# A Nanobody on the Helical Face of an RCK Domain

## The target site and the starting binder

One isoleucine gives this site its character. It sits on a target helix among glutamates and lysines, a greasy spot in a strongly charged neighborhood, so a binder here had to serve both kinds of chemistry. The target was an RCK N-terminal domain-containing protein from Fusobacterium, possibly shown as one domain of a longer chain. The binder was a nanobody.

Target sequence: MQEKIKVLTIGDYKDSTLENYFKDNENIEFLELALNENTEKLNNKLSNRNVVFLRSNENNLEKLLEIGKALKEKEIITVTILEEKLVIENKEILEKSFNTIFPVTKKDNVENLLLELLKTIDNIVFGVCYINLD

Starting nanobody: QVQLVESGGGLVQAGGSLRLSCVVSGSISGTYRMGWYRQAPGKQRELVAAIFRRGTTYYVDSVKGRFTISKDNAKKTVYLQMNSLKPEDTADYFCNLYFYSYGSDAVWGQGTQVTVSS

In silico complex, binder last:
């Protein structure tokens, strides 16, 4: 399998539901980065063939932006999920760090949306392809 | 509750410098970022520079190397040092404060005019 989806957790973000769901999946790898680390720790695990979903708690937004920008400058596709008003008010800043941002109106929907996005991408890229003409 | 007051605008010749100040009144707690926006006549407001609570900065490409955003936490003041000014920098400049939380809000100042003559 040449291309892989990475889910990069920044800081202490404890939710094992996604990792348990995908634990035997060959296409999705879960990675962690401590707040005092930078992207150099991940040089042997990331390339411009990857799509990286970045997540952190809201207290770590500055670090999330730093890491996203560093990866995007290496031409790695970066994706995140953020609260809708945050996205609207900070669009220009966020665009330096992320290729795609999925806005949500409630924080408790973030992990469910991430789960559904990962399932969908896994099916399209590595499984059955559905063509949506909308 | 929280109010922002800008100052330091004015008329300056191209190549000159100005320093804008934004004083924050009221209590600031939690995670936030402050920024400077500008709006020229007939154009949409655009983000010029931002600074986060812990010091991370952002600049729009057209001002990189010429403008510097900084803050003084003790004075609750954010500065925009504008060097090598060009006529295209002419605009109303607005200070902005944004708090990160569910239901987040932005606070805006009333603006200060910068005019750069050729």
């Amino acid at each position: 399998m040449q291309e892989k989806i990475k889910v990069l957790t920044i800081g202490d973000y404890k939710d094992s539901t996604l990792e348990n769901y995908f634990k035997d999946n060959e296409n999705i790898e879960f990675l962690e980065l401590a707040l005092n680390e930078n992207t150099e720790k991940l040089n042997n695990k990331l390339s411009n063939r990857n799509v990286v979903f970045l997540r952190s708690n809201e207290n770590n937004l500055e670090k999330l932006l730093e890491i996203g920008k560093a990866l995007k400058e290496k031409e790695i596709i970066t994706v995140t999920i953020l609260e809708e008003k945050l996205v609207i008010e900070n669009k220009e800043i966020l665009e330096k760090s992320f290729n795609t941002i999925f806005p949500v109106t409630k924080k408790d929907n973030v992990e469910n949306l991430l789960l559904e996005l990962l399932k969908t991408i896994d099916n399209i890229v590595f499984g059955v392809c559905y063509i949506n003409l909308d | 509750q929280v109010q922002l007051v800008e100052s330091g605008g004015g008329l300056v010749q191209a190549g000159g410098s100005l320093r804008l100040s934004c004083v924050v009144s009221g209590s600031i707690s939690g995670t936030y970022r402050m920024g400077w926006y500008r709006q020229a006549p007939g154009k949409q407001r655009e983000l010029v520079a931002a600074i986060f609570r812990r010091g991370t900065t952002y600049y729009v490409d057209s001002v990189k190397g010429r403008f510097t955003i900084s803050k003084d936490n003790a004075k609750k003041t954010v500065y925009l040092q504008m060097n090598s000014l060009k006529p295209e920098d002419t605009a109303d400049y607005f200070c902005n404060l944004y708090f990160y939380s569910y239901g987040s809000d932005a606070v805006w100042g009333q603006g200060t005019q910068v005019t750069v003559s050729s």

Residues were numbered sequentially along each chain, not by an antibody scheme. The isoleucine was target I93. Three binder residues covered it: L47 from the framework, and F52 and Y58 from CDR2. Nearby, binder R54 and T56 held target E62, and binder D61 formed a salt bridge with target K96. Across the site, CDR3 placed Y98 and Y100 against target L86, and D105 in a salt bridge with target K85.

The structures were computed models, and every effect on binding described here came from a computed interface score, not from an experiment. Each variant was built on the reference, meaning the best design so far, and replaced it only when it scored better.

## Y58 and the surrounding loops

The first variant carried G55S + S101V, and its predicted affinity decreased. In the reference, G55 in CDR2 only grazed target E62, and S101 in CDR3 only brushed target E58. The model could not place the variant reliably, so no new contacts could be read. Such light contacts do not explain the loss, and the two substitutions were not separated. The reference stayed as it was.

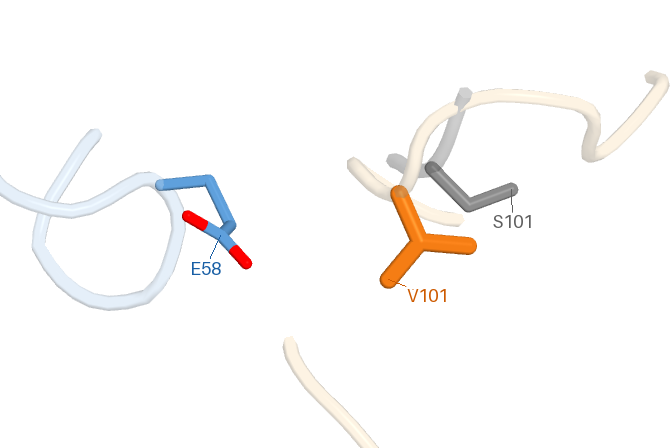
S101V is shown beside target E58, with the old side chain in gray, the new one in orange and the target in blue. Dashes in these pictures mark polar contacts in a single prediction; the text follows the consensus of the predictions, so the two can differ.

Next came Y58R + S101P, which was far inferior by the score. Y58, in CDR2, had laid its aromatic ring against target E92, I93 and K96. The variant had no dependable pose. A likely reason is that arginine brought a positive charge toward K96 while removing the ring, although S101P may have contributed. The reference was kept.

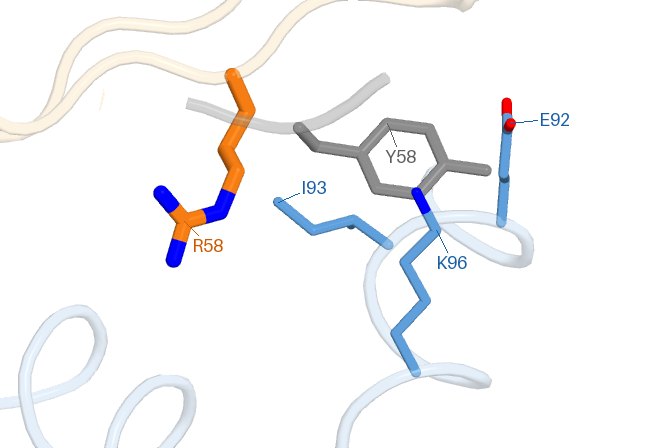
Y58R is shown with target E92, I93 and K96.

The variant R33G + Y102R also lost predicted affinity, though less severely. In CDR1, the side chain of R33 had hydrogen-bonded to the backbone of target E89 and to target N90. In CDR3, Y102 had rested on target T105 and K106. Again the binding pose became uncertain. Glycine has no side chain with which to make the R33 bonds, which probably accounts for part of the drop; the share due to Y102R is unknown. Neither substitution was carried forward.

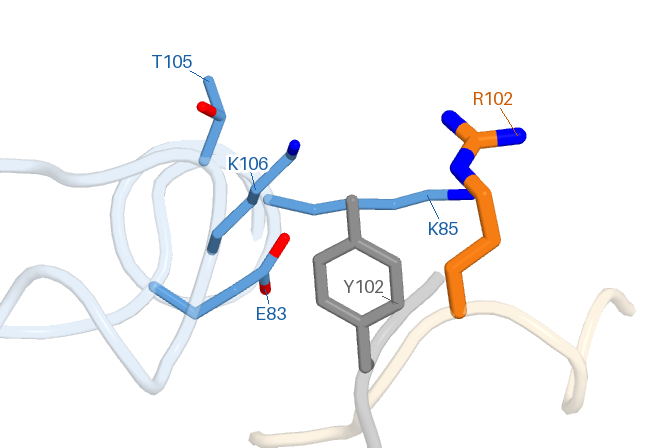
Y102R is laid onto the earlier design's pose, near target E83, K85, T105 and K106.

With Y58L + Y98F, predicted affinity fell by a large margin. Y58 was again the residue covering target E92, I93 and K96. Y98, in CDR3, had used its side chain to hydrogen-bond to the backbone of target L86, while also resting against L86, E89 and N90. No trustworthy pose came back. Leucine is greasy but lacks an aromatic ring, and phenylalanine lacks the tyrosine hydroxyl; either loss could have hurt, and this pairing cannot say which did. The reference held.

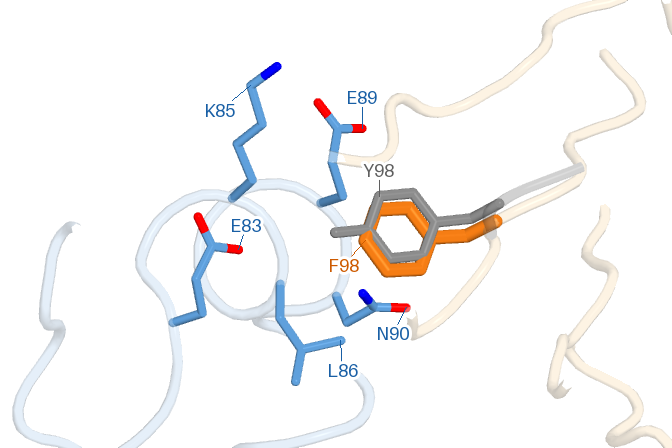
Y98F is shown with target E83, K85, L86, E89 and N90.

Y58R + Y102F was likewise far inferior by the score. The starting contacts were those already met: Y58 against target E92, I93 and K96, and Y102 against target T105 and K106. The variant's placement was unreliable. This second arginine at position 58 fits the inference that a positive charge suits the ground near K96 poorly. Y102F was the milder change, keeping the ring, but its own effect was not isolated. The reference did not change.

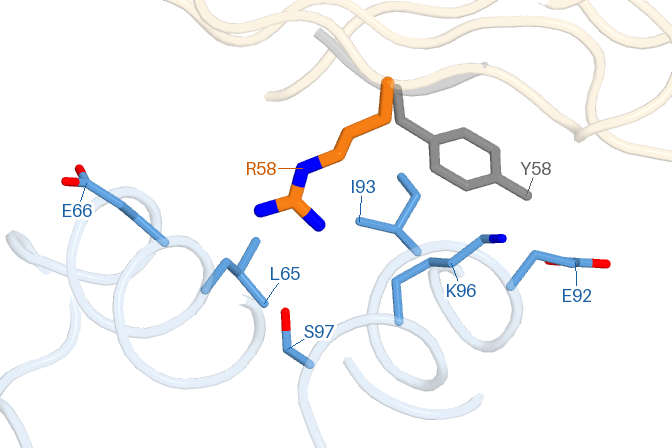
Y58R is laid onto the earlier design's pose, near target L65, E66, E92, I93, K96 and S97.

A50S + Y58G brought another large decrease in predicted affinity. A50, in CDR2, had made only a slight contact with target I93, whereas Y58 covered I93 and its neighbors. The model gave no pose worth interpreting. Glycine has no side chain to cover that patch, the likelier source of the loss, though A50S was present too. Both substitutions were dropped.

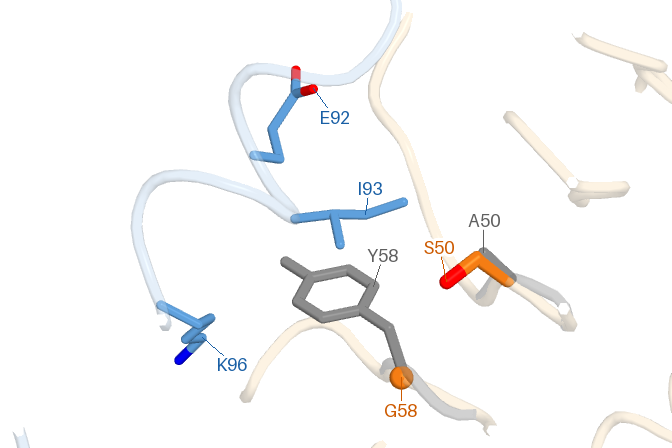
A50S and Y58G are laid onto the earlier design's pose, near target E92, I93 and K96.

## F52 and the CDR3 contacts

The variant F52P + D105N proved far inferior by the score. F52, in CDR2, had settled against target E62, L65 and I93, and D105, in CDR3, had paired its negative charge with target K85. Neither contact could be traced in the variant, whose pose was not dependable. Proline removed an aromatic ring and asparagine removed a charge, so both changes were plausible causes. The reference remained.

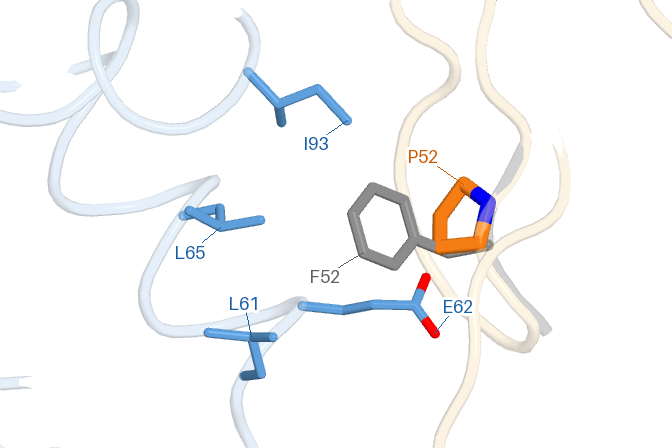
F52P is laid onto the earlier design's pose, near target L61, E62, L65 and I93.

F52R + Y98P also caused a large predicted loss. F52 had filled the greasy ground around target L65 and I93, and Y98 had both bonded to and rested on target L86. Once more the model failed to settle on a pose. Arginine probably fitted badly because it put a charged group where a greasy ring had been, but Y98P also removed a ring, so the blame stays shared. Nothing was carried forward.

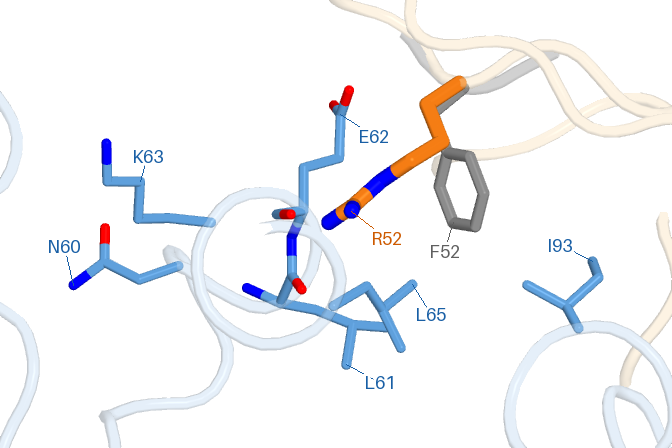
F52R is laid onto the earlier design's pose, near target N60, L61, E62, K63, L65 and I93.

Y102F + A106D had lower predicted affinity than the reference, a plain rather than a large drop. Y102 had rested on target T105 and K106, while A106, also in CDR3, had just grazed target E89. The new arrangement could not be read with confidence. Aspartate carries the same charge as E89, so repulsion there is a reasonable suspicion, with Y102F as an untested partner. The reference stood.

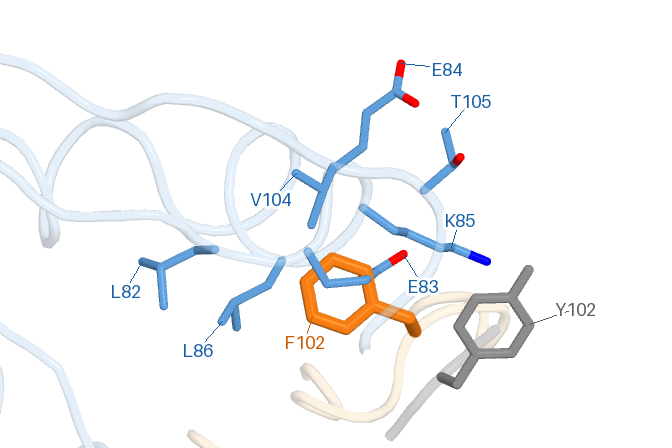
Y102F is laid onto the earlier design's pose, near target L82, E83, E84, K85, L86, V104 and T105.

T31S + Y102D increased predicted affinity, and both substitutions entered the new reference. In CDR1, S31 made the same light contact with target N59 that T31 had made. D102 had no steady contact with the target, so the tyrosine's contact with T105 and K106 was lost. Elsewhere, the backbone of binder G55 gained a hydrogen bond to target E62, and the backbone bond to target K85 passed from S104 to G103. Binder K64 also came close to target K69, a pairing of like charges. These mixed changes do not clearly explain the improvement, and neither substitution can claim it alone.

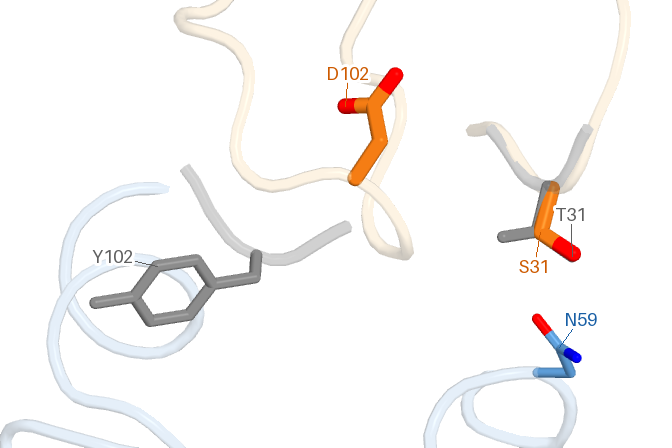
T31S and Y102D are shown with the old binder laid onto the new pose, near target N59.

## CDR2 and the K85 side of the site

On this new reference, Y58F + S104P left predicted affinity essentially unchanged. Y58 had been resting on target K69, I93 and K96; F58 lay against E92, I93 and K96. Phenylalanine keeps the ring and loses only the hydroxyl, which suggests that the ring is what counts at this position. In CDR3, P104 lightly touched target E83 and K85, where S104 had touched only K85. The G103 backbone bond to K85 disappeared without a clear penalty. The reference was retained.

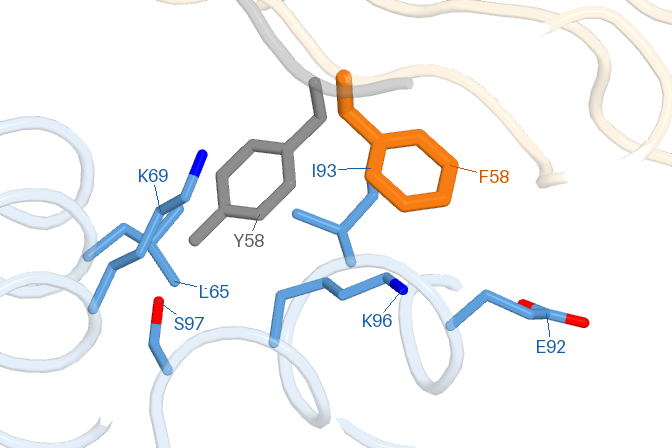
Y58F is shown with target L65, K69, E92, I93, K96 and S97.

R53H + S104G also scored about level with the reference, which therefore stayed. In CDR2, H53 grazed target E62 just as R53 had. The backbone of G104 took over the hydrogen bond to target K85 that G103 had made. Binder Y100 gained contact with target N59, and the backbone of D102 bonded to target E58, but A50 lost its contact with I93. The small gains and losses may simply have offset one another.

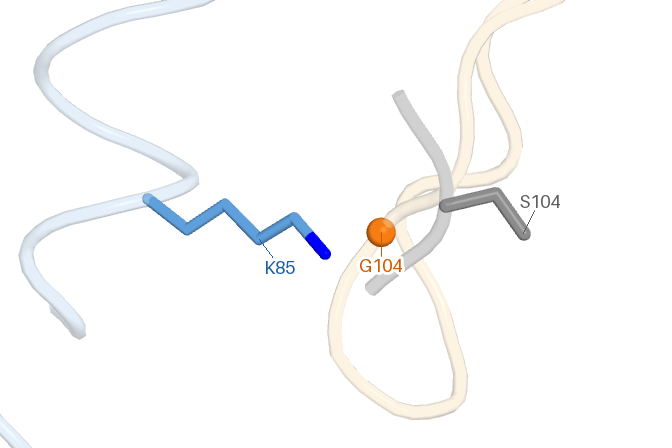
S104G is shown with target K85.

For R53S + D105E, the score again showed no real change. S53 kept the faint contact with target E62. D105 had formed a salt bridge with target K85 while lying close to the like-charged E89; E105 lost that salt bridge and only skimmed E89. The G103 backbone bond to K85 vanished as well. Since predicted affinity held steady, the salt bridge was probably not decisive in this setting. The reference kept R53 and D105.

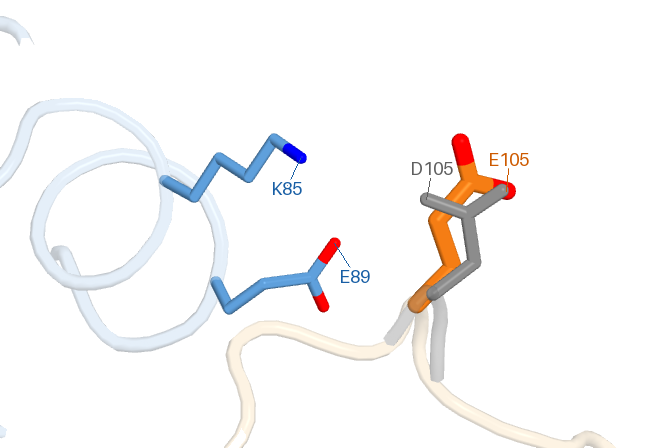
D105E is shown with target K85 and E89.

Y58K + S101N was far inferior by the score. Y58 had rested on target K69, I93 and K96, and S101 had lightly touched target E58, N59 and K107. The variant's pose was too uncertain to interpret. Lysine at 58 would have faced two target lysines, so like-charge repulsion plus the missing ring is a sensible inference; S101N was not tested apart. The reference was unchanged.

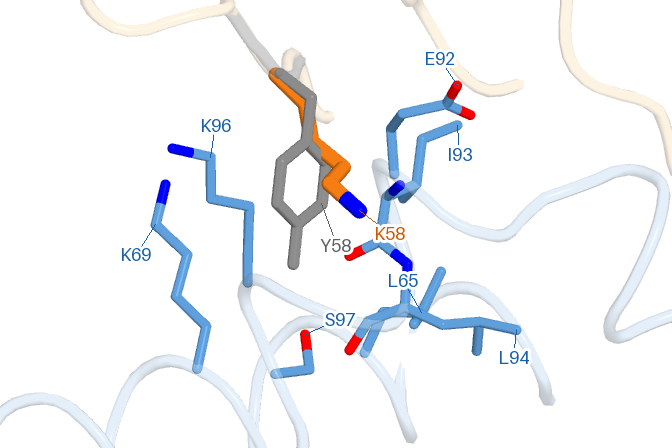
Y58K is laid onto the earlier design's pose, near target L65, K69, E92, I93, L94, K96 and S97.

## CDR2 position 56 and the CDR3 loop

T56Y + S101Y increased predicted affinity by a large margin, and both substitutions joined the reference. T56 had bonded to target E62 through both backbone and side chain. Y56 kept the backbone bond, gave up the side-chain one, and spread over E62, L65 and E66. In CDR3, S101 had offered only light contact, whereas Y101 lay against target E58, E83 and L86. Y58 also regained E92, while Y98 let go of N90. The broader aromatic contact probably drove the gain, but the two tyrosines arrived together and their shares are unknown.

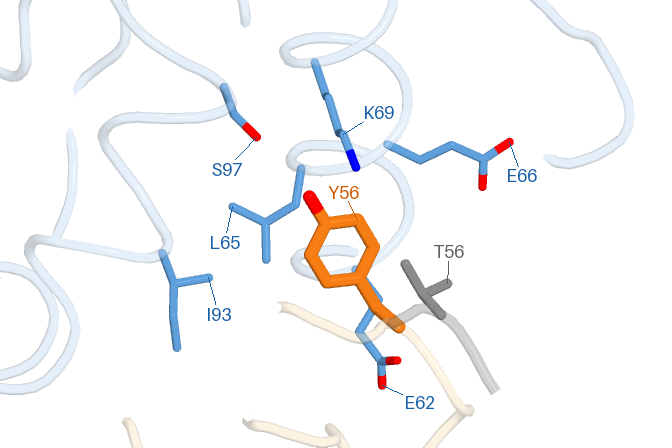
T56Y is shown with target E62, L65, E66, K69, I93 and S97.

Y58Q + G103R was far inferior by the score to this improved reference. Y58 had covered target E92, I93 and K96, and the backbone of G103 had bonded to target K85. Neither contact could be confirmed in a variant without a reliable pose. Glutamine is polar and has no ring, a poor match for I93, while arginine at 103 would have set a positive charge near K85. Either could have contributed, and neither was adopted.

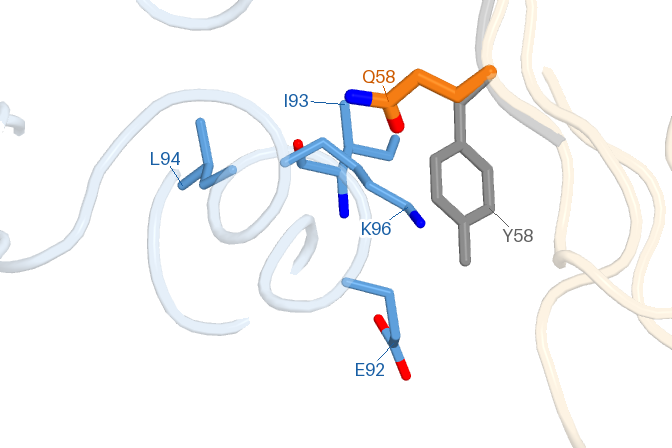
Y58Q is laid onto the earlier design's pose, near target E92, I93, L94 and K96.

## The assembled interface

The best design was therefore the starting nanobody with T31S + T56Y + S101Y + Y102D. Its predicted affinity was far higher than the starting design's, and its modeled pose was confident.

Final nanobody: QVQLVESGGGLVQAGGSLRLSCVVSGSISGSYRMGWYRQAPGKQRELVAAIFRRGYTYYVDSVKGRFTISKDNAKKTVYLQMNSLKPEDTADYFCNLYFYYDGSDAVWGQGTQVTVSS

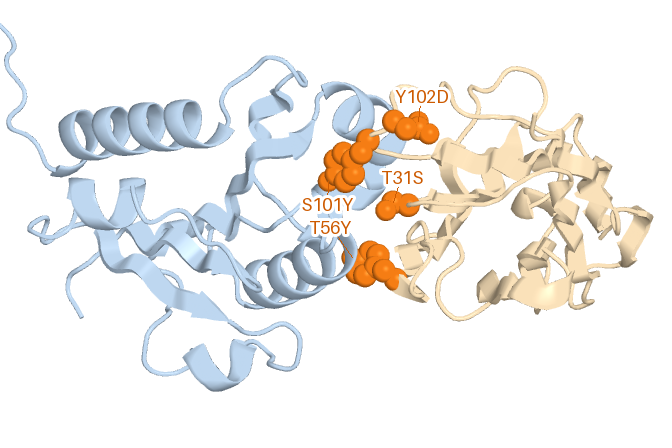
The whole final complex is shown with the target in pale blue, the binder in pale orange, and the side chains that differ from the start as orange spheres.

## What this target wants from a binder

The predictions favored an aromatic ring at binder position 58, over target I93 and K96. Phenylalanine matched tyrosine there, while arginine, lysine, glutamine, leucine and glycine all appeared in variants with large losses. Those losses came in pairs of substitutions, but the pattern was consistent. Position 52 probably also needs its greasy ring against L65 and I93; proline and arginine both accompanied large drops, again with partners.

Tyrosines at 56 and 101 were favored as a pair, widening contact around E62, L65 and E66 and around E58, E83 and L86. At 101, valine, proline and asparagine appeared only in weaker variants, never alone. R33, with its bonds to E89 and N90, and Y98, resting on L86, are best kept, though neither was tested by itself.

Other positions looked more tolerant. Histidine or serine at 53, proline or glycine at 104, and glutamate at 105 cost nothing clear. Asparagine at 105 was seen only beside F52P, so its effect remains open. Aspartate at 102 was accepted alongside T31S, for reasons the contacts did not reveal.

The predictions advise against placing positive charge near K69 and K96 from position 58, and make it doubtful near K85 from position 103. They favor broad aromatic side chains over the greasy spots, with the surrounding charges met by opposite charges or hydrogen bonds.